The target is a fibronectin type III-like domain-containing protein from Enterococcus, and the binder is a minibinder of 78 residues.

Target: MSYTTFSMSPISIKEKGKNCLKVTTTVSNKGSRDGYEVVQLYIGAQYGRYIRPTKDLVAYKKVFVKSGDSVTVSFELTNKDFKYYDEEFNEIIDDGAYWIMVGNDSSQALTNKEEIEVRINE
Starting binder: MTVEEMKRRAIELAFERLREELAAEGFEPDPAEVTVIVRQESENIFAVGLVVPRPEEGPDGPEVRPRPYLYRFEFREQ

Here is the predicted structure of the unmutated complex.
């Protein structure tokens, strides 16, 4: 539970070599009290061969931010983070467009997103 | 067996499989932190999803990655 007001920058996505993306955002404490913010990373496939969650939590971390300060938070995504399962429980990955989303909850994350293209057959 | 008995047994079996699988990685799951999802696929087939919060190292230090573990059980008369 937060006692203060946080803001979160638009995400930045940078390729870190082959098949690895670095997703970065900055969390700023705009309130008068120190506190923790939970930063959550989601992906959402725009197309899929099989039913899958429209928004899937990949990772989260809790960061302490002093009043008036900002903290940079990063996550890495690799091909395995885009896998899901077909009807016979085989692991599969769809090529195509994905949303990468970051927020302090699943709703806020929908407003802080960027599109990427995943291509597993290179 | 009744549906409720099969469901309970499927969850027990799923946790047994999970503990065995994660023991190879040196990780002991806390059952209280595992999210359990059960789906009855037919009269005697149950799919169990266990979502485990896994502490892992990220580029800026420790993070948590929820990891799904999927198990499927068929119950038959002996």
């Amino acid at each position: 539970m937060s006692y203060t007001t946080f803001s979160m920058s638009p995400i930045s996505i940078k390729e870190k070599g082959k098949n690895c993306l670095k997703v970065t955002t900055t969390v700023s404490n705009k309130g008068s009290r120190d506190g923790y913010e939970v930063v959550q990373l989601y992906i959402g496939a725009q197309y899929g061969r099989y039913i899958r969650p429209t928004k899937d939590l990949v990772a989260y971390k809790k960061v302490f931010v002093k009043s008036g300060d900002s903290v940079t938070v990063s996550f890495e995504l690799t091909n395995k983070d885009f896998k899901y399962y077909d009807e016979e429980f085989n692991e599969i990955i769809d090529d195509g467009a994905y949303w990468i989303m970051v927020g302090n909850d699943s709703s806020q994350a929908l407003t802080n997103k960027e599109e990427i293209e995943v291509r597993i057959n290179e | 067996m009744t549906v409720e008995e099969m469901k309970r047994r499927a969850i027990e079996l799923a946790f047994e499989r999970l503990r065995e699988e994660l023991a190879a990685e040196g990780f002991e799951p806390d059952p209280a932190e595992v999210t359990v999802i059960v789906r009855q696929e037919s009269e005697n087939i149950f799919a169990v999803g266990l979502v485990v919060p896994r502490p892992e190292e990220g580029p800026d230090g420790p993070e948590v990655r929820p990891r799904p573990y999927l198990y499927r059980f068929e119950f038959r008369e002996q």

The structures described here were computed, not measured, and so was every verdict on binding.

## Design 1: E41->R and P66->I

Two changes were made to the starting binder, one in its first strand (E41->R) and one in its third (P66->I). The starting complex had no pose reliable enough to show what E41 or P66 touched.

Following E41->R and P66->I, the complex was predicted to show improved binding, and both changes entered the template. The binder's R41 formed a salt bridge with the target's E88, hydrogen-bonded to the backbone of E87 and lay against E87 and F89. The binder's I66 covered the target's L57 and V58 and paired backbone to backbone with V58. A likely reason is that arginine suits this acidic patch while isoleucine, unlike proline, keeps the backbone N-H that strand pairing can use. The two effects cannot be separated.

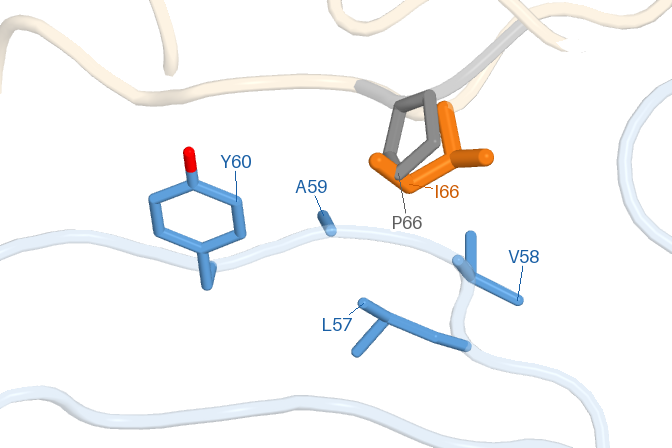
Close-up of P66->I, with the old side chain in gray, the new one in orange and the target's L57, V58, A59 and Y60 in blue. Each close-up shows one of several predicted models, with close polar atoms joined by dashes; the text follows the consensus of the predictions, so the two can differ.

## Design 2: R72->M

R72 sits in the binder's third strand. In the template it held no lasting contact with the target, and here it became methionine.

Predicted binding to the target after R72->M was unchanged, tentatively, so the template stayed as it was. The new methionine did rest against the target's F89. One more nonpolar contact at this spot apparently added little.

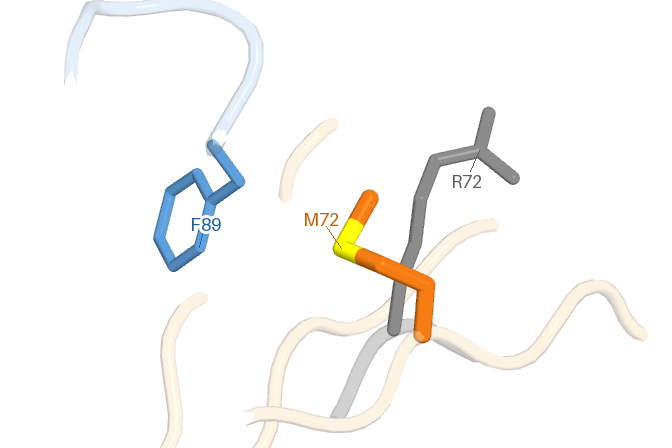
Close-up of R72->M beside the target's F89.

## Design 3: E57->P, G61->A and P68->R

Three changes came together: E57->P in the binder's second strand, G61->A in a loop and P68->R in the third strand. Neither E57 nor P68 had a steady target contact, and G61 only grazed the target's K61.

The predicted binding call for the trio was a gain, and all three joined the template. P57 still touched nothing steadily, and A61 still grazed K61. The binder's R68, however, reached the target's D56, hydrogen-bonded to the backbone of L57 and, through its own backbone, to K83. Nearby, the binder's D60 gained a salt bridge with K61 but lost a hydrogen bond to S74. The attraction of arginine for an acidic residue may have helped, though no variant isolated it.

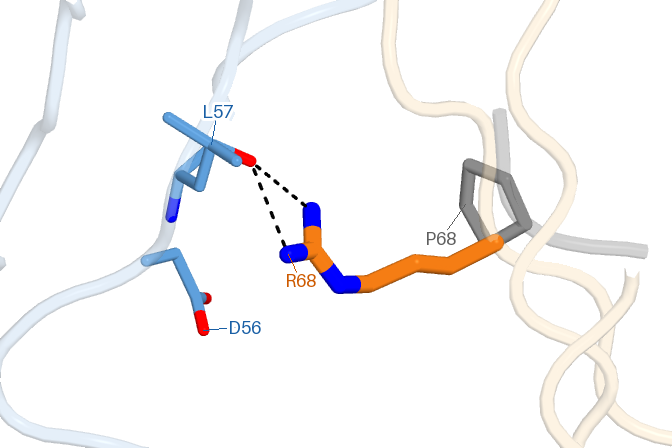
Close-up of P68->R with the target's D56 and L57.

## Design 4: R41->H, A47->G and R68->Y

This design changed R41 and A47, which both lay against the target's F89, and R68, with its contacts at D56, L57 and K83. They became histidine, glycine and tyrosine.

The binder was changed by all three together, and what followed for predicted binding was impairment; the template was kept. H41 still met the target's F89, touched E88 and hydrogen-bonded to the backbone of E87. G47 made only slight contact with F89, and Y68 moved to the target's Y85, giving up D56 and L57. Histidine carries less positive charge than arginine at neutral pH, which may have weakened the hold on the acidic patch, but the loss belongs to the set.

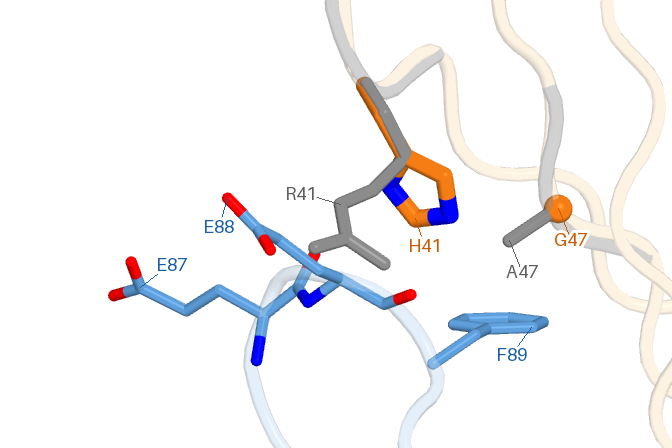
Close-up of R41->H and A47->G near the target's E87, E88 and F89, with the old binder laid onto the new pose.

## Design 5: D60->E, A61->G and L70->Y

In the template, the binder's loop residue D60 bridged to the target's K61, touched V73 and S74, and hydrogen-bonded to the backbone of S74. Its neighbor A61 grazed K61. L70, in the third strand, lay against the target's Y85 and F89. The changes were to glutamate, glycine and tyrosine.

With this triple mutant, target binding was predicted to be diminished, and the template did not change. E60 kept the salt bridge and its bonding to S74, while G61 lost its slight contact. Y70 held Y85 but let go of F89, and the binder's R68 no longer touched D56. Tyrosine's bulk and polar hydroxyl may have suited the site at 70 less well than leucine.

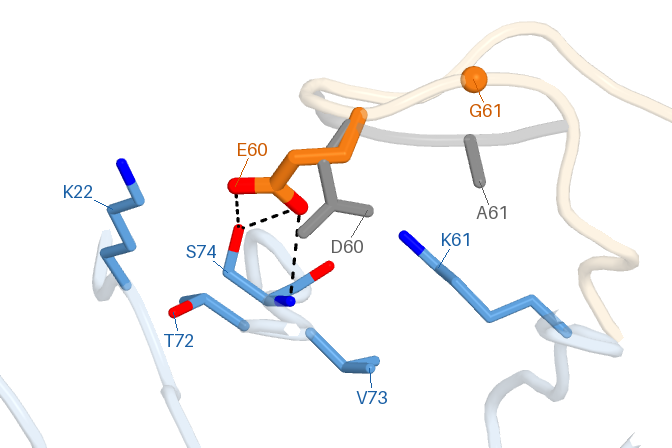
Close-up of D60->E and A61->G with the target's K22, K61, T72, V73 and S74.

## Design 6: V64->Y and I66->L

Both residues belong to the binder's third strand. V64 paired backbone to backbone with the target's Y60 and lay against it; I66 did the same with V58 and also covered L57. The changes were to tyrosine and leucine.

Following V64->Y and I66->L, the complex was predicted to show impaired binding, so the template remained. Both backbone pairings survived, and L66 even added contact with the target's Y60. The binder's R68, meanwhile, lost its contacts with D56 and L57. The new side chains may have disturbed their neighbor through their different size and shape, but which one mattered more is unknown.

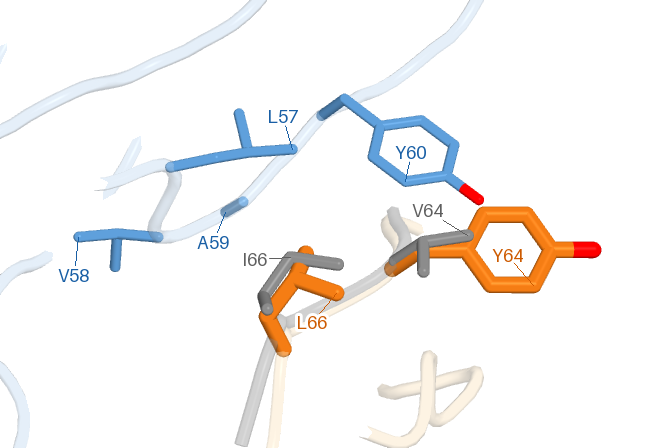
Close-up of I66->L and V64->Y along the target's L57, V58, A59 and Y60.

## Design 7: D60->E and R68->Y

D60->E returned, now paired with R68->Y. In the template, D60 held the target's K61 and S74, and R68 held D56, L57 and K83.

Predicted binding to the target after the pair was unchanged, tentatively, and neither change was carried forward. E60 kept its salt bridge with K61 and its bonding to S74, and it also reached V71, T72 and V73. Y68 kept the backbone hydrogen bond to K83 but exchanged D56 and L57 for Y85. Glutamate has the same charge as aspartate, which fits the retained bridge; the new contacts may have offset those lost at 68.

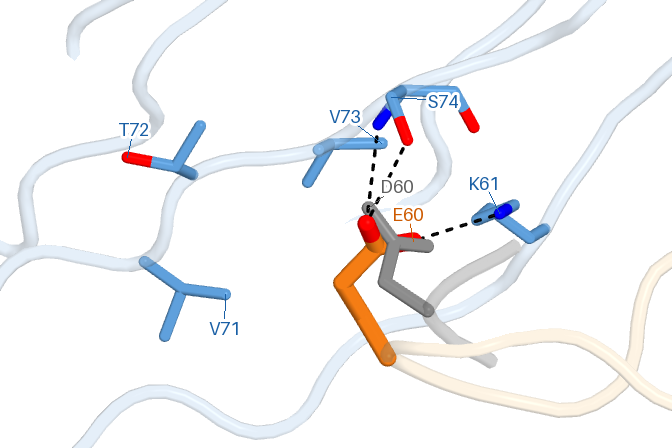
Close-up of D60->E with the target's K61, V71, T72, V73 and S74.

## Design 8: I37->T and A61->G

I37, in the binder's first strand, had no lasting target contact in the template, and A61 only grazed the target's K61. They became threonine and glycine.

The predicted binding call for I37->T with A61->G was no change, and the template stood. T37 remained without a steady contact, and G61 grazed K61 as alanine had. The binder's D60 traded its salt bridge with K61 for a hydrogen bond to S74. Small changes at positions with so little contact would be expected to matter little.

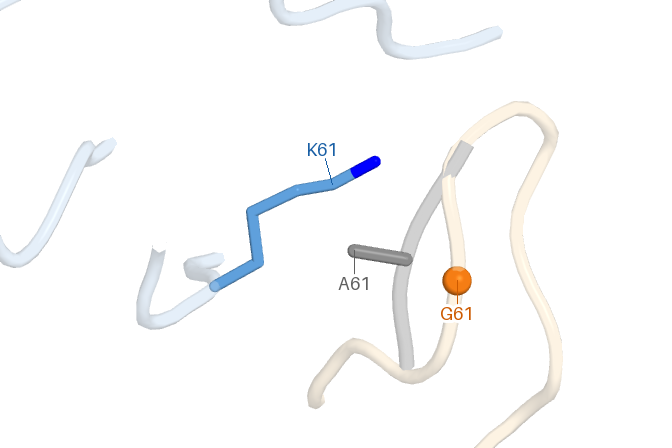
Close-up of A61->G beside the target's K61.

## Design 9: E77->L

E77 lies near the binder's C-terminal end, in a loop. It had no steady contact with the target, and it was replaced by leucine.

The binder was changed by E77->L alone, and what followed for predicted binding was a large enhancement; the change entered the template. L77 touched nothing on the target either. Elsewhere, the binder's R39 and R41 both formed salt bridges with the target's E88, and I37 came to rest against F89, while D60 lost its bridge to K61. The contacts do not explain how a residue away from the interface had such an effect.

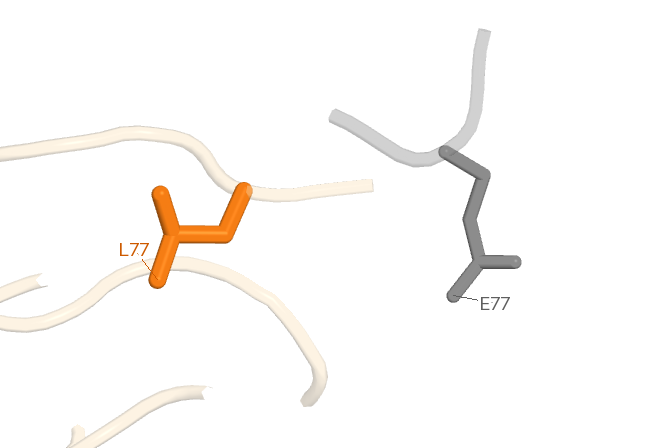
Close-up of E77->L, with the old binder laid onto the new pose and no target residue near enough to be drawn.

## Design 10: R39->D

In the new template, R39 of the binder's first strand formed a salt bridge with the target's E88. Here it became aspartate, which reversed its charge.

With the R39->D mutant, target binding was predicted to be diminished, and arginine stayed in the template. D39 had no steady target contact, and the binder shifted on the target. R41 also lost its bridge to E88, and the contacts from I37 to F89 and from V51 to Y85 disappeared. A negative side chain facing an acidic patch probably met repulsion where arginine had met attraction.

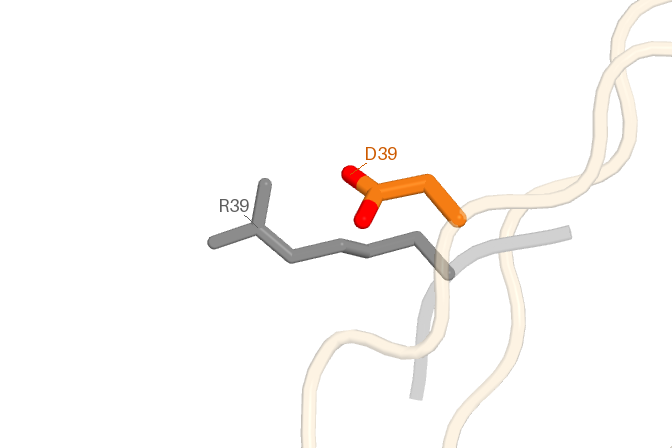
Close-up of R39->D, with the old binder laid onto the new pose and no target residue near enough to be drawn.

## Design 11: F46->I, V48->I and L70->Y

F46 and V48 are in the binder's second strand; the first had no steady target contact, and the second only skimmed F89. L70 again lay against the target's Y85 and F89. The changes were to isoleucine, isoleucine and tyrosine.

Following these three changes, the complex was predicted to show severely impaired binding, and the template was retained. I46 and I48 behaved toward the target much as their predecessors had, and Y70 kept both aromatic neighbors. Farther off, the binder's R39 lost its bridge to E88 and V51 its contact with Y85. Tyrosine's extra size and polarity may again have been unwelcome at 70, but the contacts at the changed positions do not account for so large a drop.

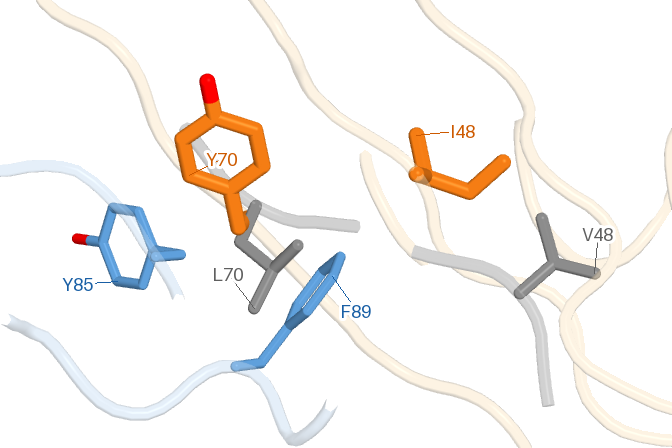
Close-up of L70->Y and V48->I with the target's Y85 and F89.

## Design 12: R41->H

The histidine at 41 was now tried alone. In the template, the binder's R41 formed a salt bridge with the target's E88.

Predicted binding to the target after R41->H was reduced, tentatively, and R41 was kept. H41 lay against F89 without bridging to E88. The binder shifted, and its R39 lost its own bridge to E88. The weaker positive charge of histidine is a plausible cause, in keeping with the earlier set that contained this change.

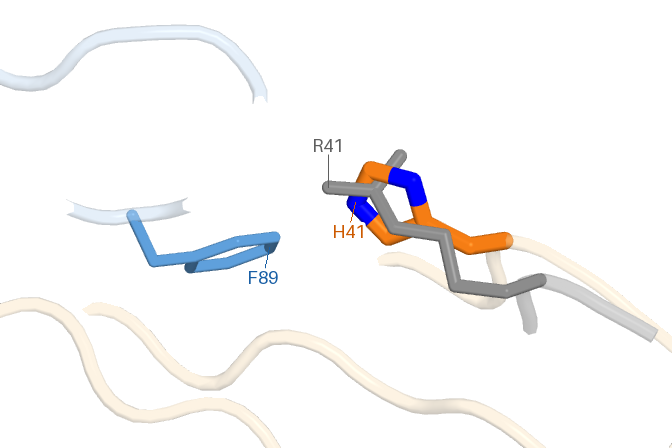
Close-up of R41->H near the target's F89, with the old binder laid onto the new pose.

## Design 13: G49->A, E63->R and V64->P

G49, in the binder's second strand, skimmed the target's F89. The loop residue E63 touched A59 and bridged to K61, and V64 paired its backbone with that of Y60. They became alanine, arginine and proline.

The predicted binding call for the three was a large loss, and none was carried forward. The new pose was too uncertain for its contacts to be read. Arginine opposite the target's K61 would bring like charges together, and proline lacks the backbone N-H that strand pairing can use; either may have contributed.

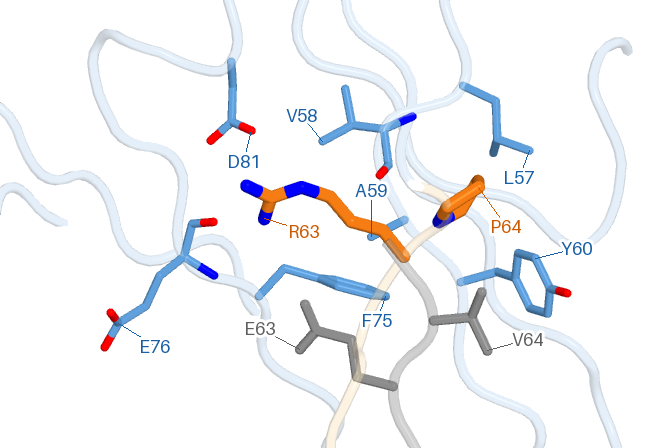
Close-up of E63->R and V64->P, the variant laid onto the earlier design's pose, with the target's L57, V58, A59, Y60, F75, E76 and D81.

## Design 14: P62->S

P62, in the binder's loop, made only slight contact with the target's Y60, K61 and K62. It was replaced by serine.

The binder was changed by P62->S, and no net effect on binding was predicted; the template kept its proline. S62 had the same slight contacts, and the binder's E63 additionally reached F75. A small polar residue seems to be tolerated at this edge.

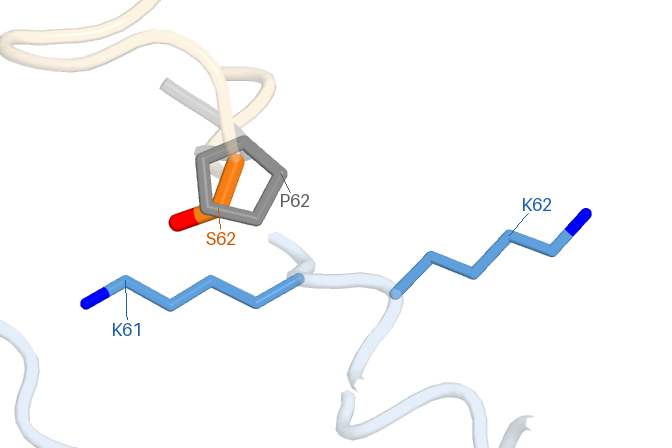
Close-up of P62->S with the target's K61 and K62.

## Design 15: V51->A and R72->H

V51, in the binder's second strand, lay against the target's Y85, and R72, in the third, against F89. They became alanine and histidine.

With the double mutant, target binding was predicted to be preserved, and the template was left alone. A51 still met Y85, and H72 still met F89. The retained contacts suggest that neither spot depends on one particular side chain.

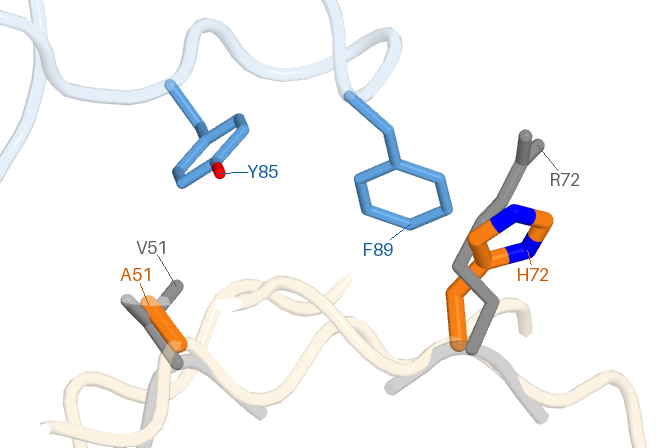
Close-up of R72->H and V51->A with the target's Y85 and F89.

## Design 16: R65->H and R68->I

Both arginines are in the binder's third strand. R65 bridged to the target's D81, hydrogen-bonded to the backbone of E76 and lay against A59. R68 now formed a salt bridge with D56 and hydrogen-bonded to the backbone of L57. The changes were to histidine and isoleucine.

Following R65->H and R68->I, the complex was predicted to show severely impaired binding, and both arginines stayed. H65 kept A59 and a hydrogen bond to D81, but the salt bridge was gone. I68 retained only backbone hydrogen bonds, to K83 and Y85, and the binder shifted. Losing two positive charges that faced acidic residues is the likely cause, though their shares are unknown.

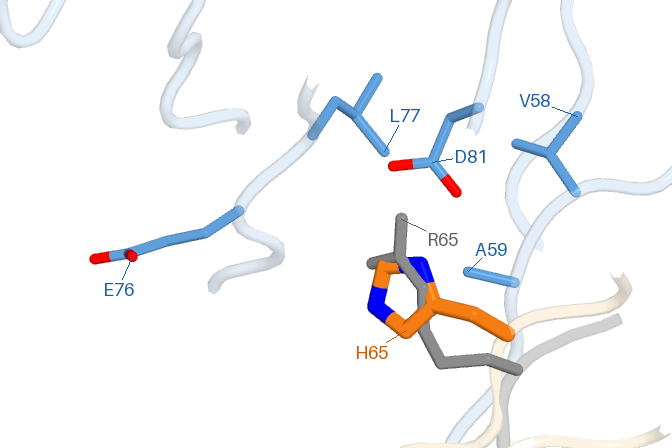
Close-up of R65->H with the target's V58, A59, E76, L77 and D81.

## Design 17: R68->M and L70->V

R68 held the target's D56 and L57, as before, and L70 lay against Y85 and F89. They became methionine and valine.

Predicted binding to the target after the pair was greatly reduced, tentatively, and the template stood. M68 turned to Y85 and F89, leaving D56, while V70 kept both of leucine's neighbors. The missing charge at 68 may have mattered, but valine's smaller size could also have played a part.

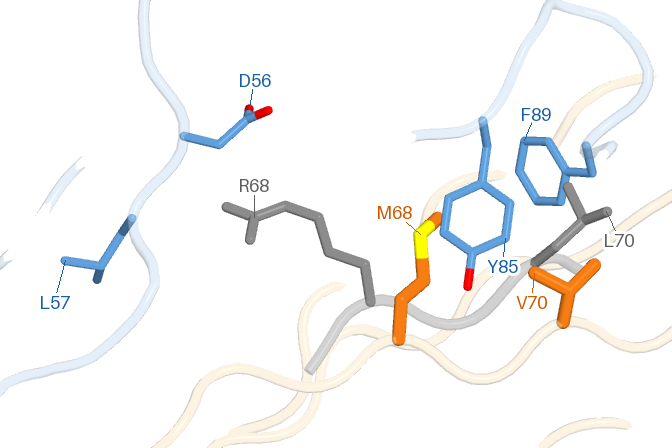
Close-up of R68->M and L70->V with the target's D56, L57, Y85 and F89.

## The best design

The best design was the template set by E77->L. It carried E41->R, E57->P, G61->A, P66->I, P68->R and E77->L, and was predicted to bind far better than the starting binder.

Final binder: MTVEEMKRRAIELAFERLREELAAEGFEPDPAEVTVIVRQRSENIFAVGLVVPRPEPGPDAPEVRIRRYLYRFEFRLQ

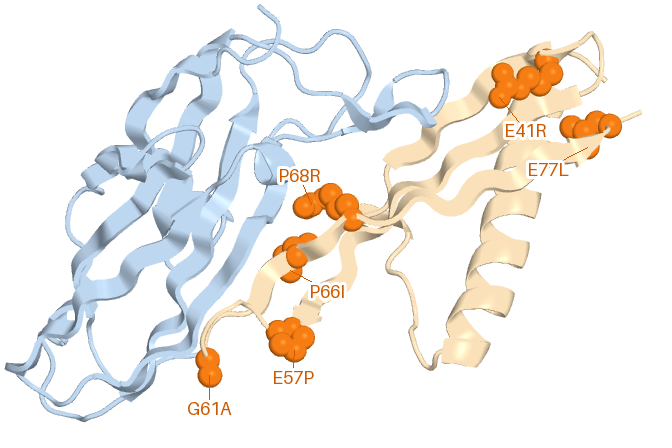
The whole final complex, with the target in pale blue, the binder in pale orange and the side chains that differ from the start as orange spheres.

## What this target wants from a binder

The predictions favored arginine at binder positions 39 and 41, facing the target's E87 and E88. Single changes to aspartate at 39 and to histidine at 41 both cost predicted binding. Negative charge is best avoided there.

The third strand carried much of the rest. V64 and I66 paired with the target's Y60 and V58, and the variants there, always tested in company, fared worse. R65 faced D81, and its one replacement, also paired, did badly. R68 suited D56, but with some doubt: tyrosine there was tolerated once beside D60->E. At 70, leucine against Y85 and F89 was favored over tyrosine and valine, though neither was tested alone.

In the loop, an acidic residue at 60 or 63 could bridge to the target's K61, and aspartate and glutamate both seemed usable at 60. Positions 51, 62 and 72 were forgiving. Position 77 favored leucine over glutamate for reasons the contacts do not show, a reminder that residues away from an interface can matter too.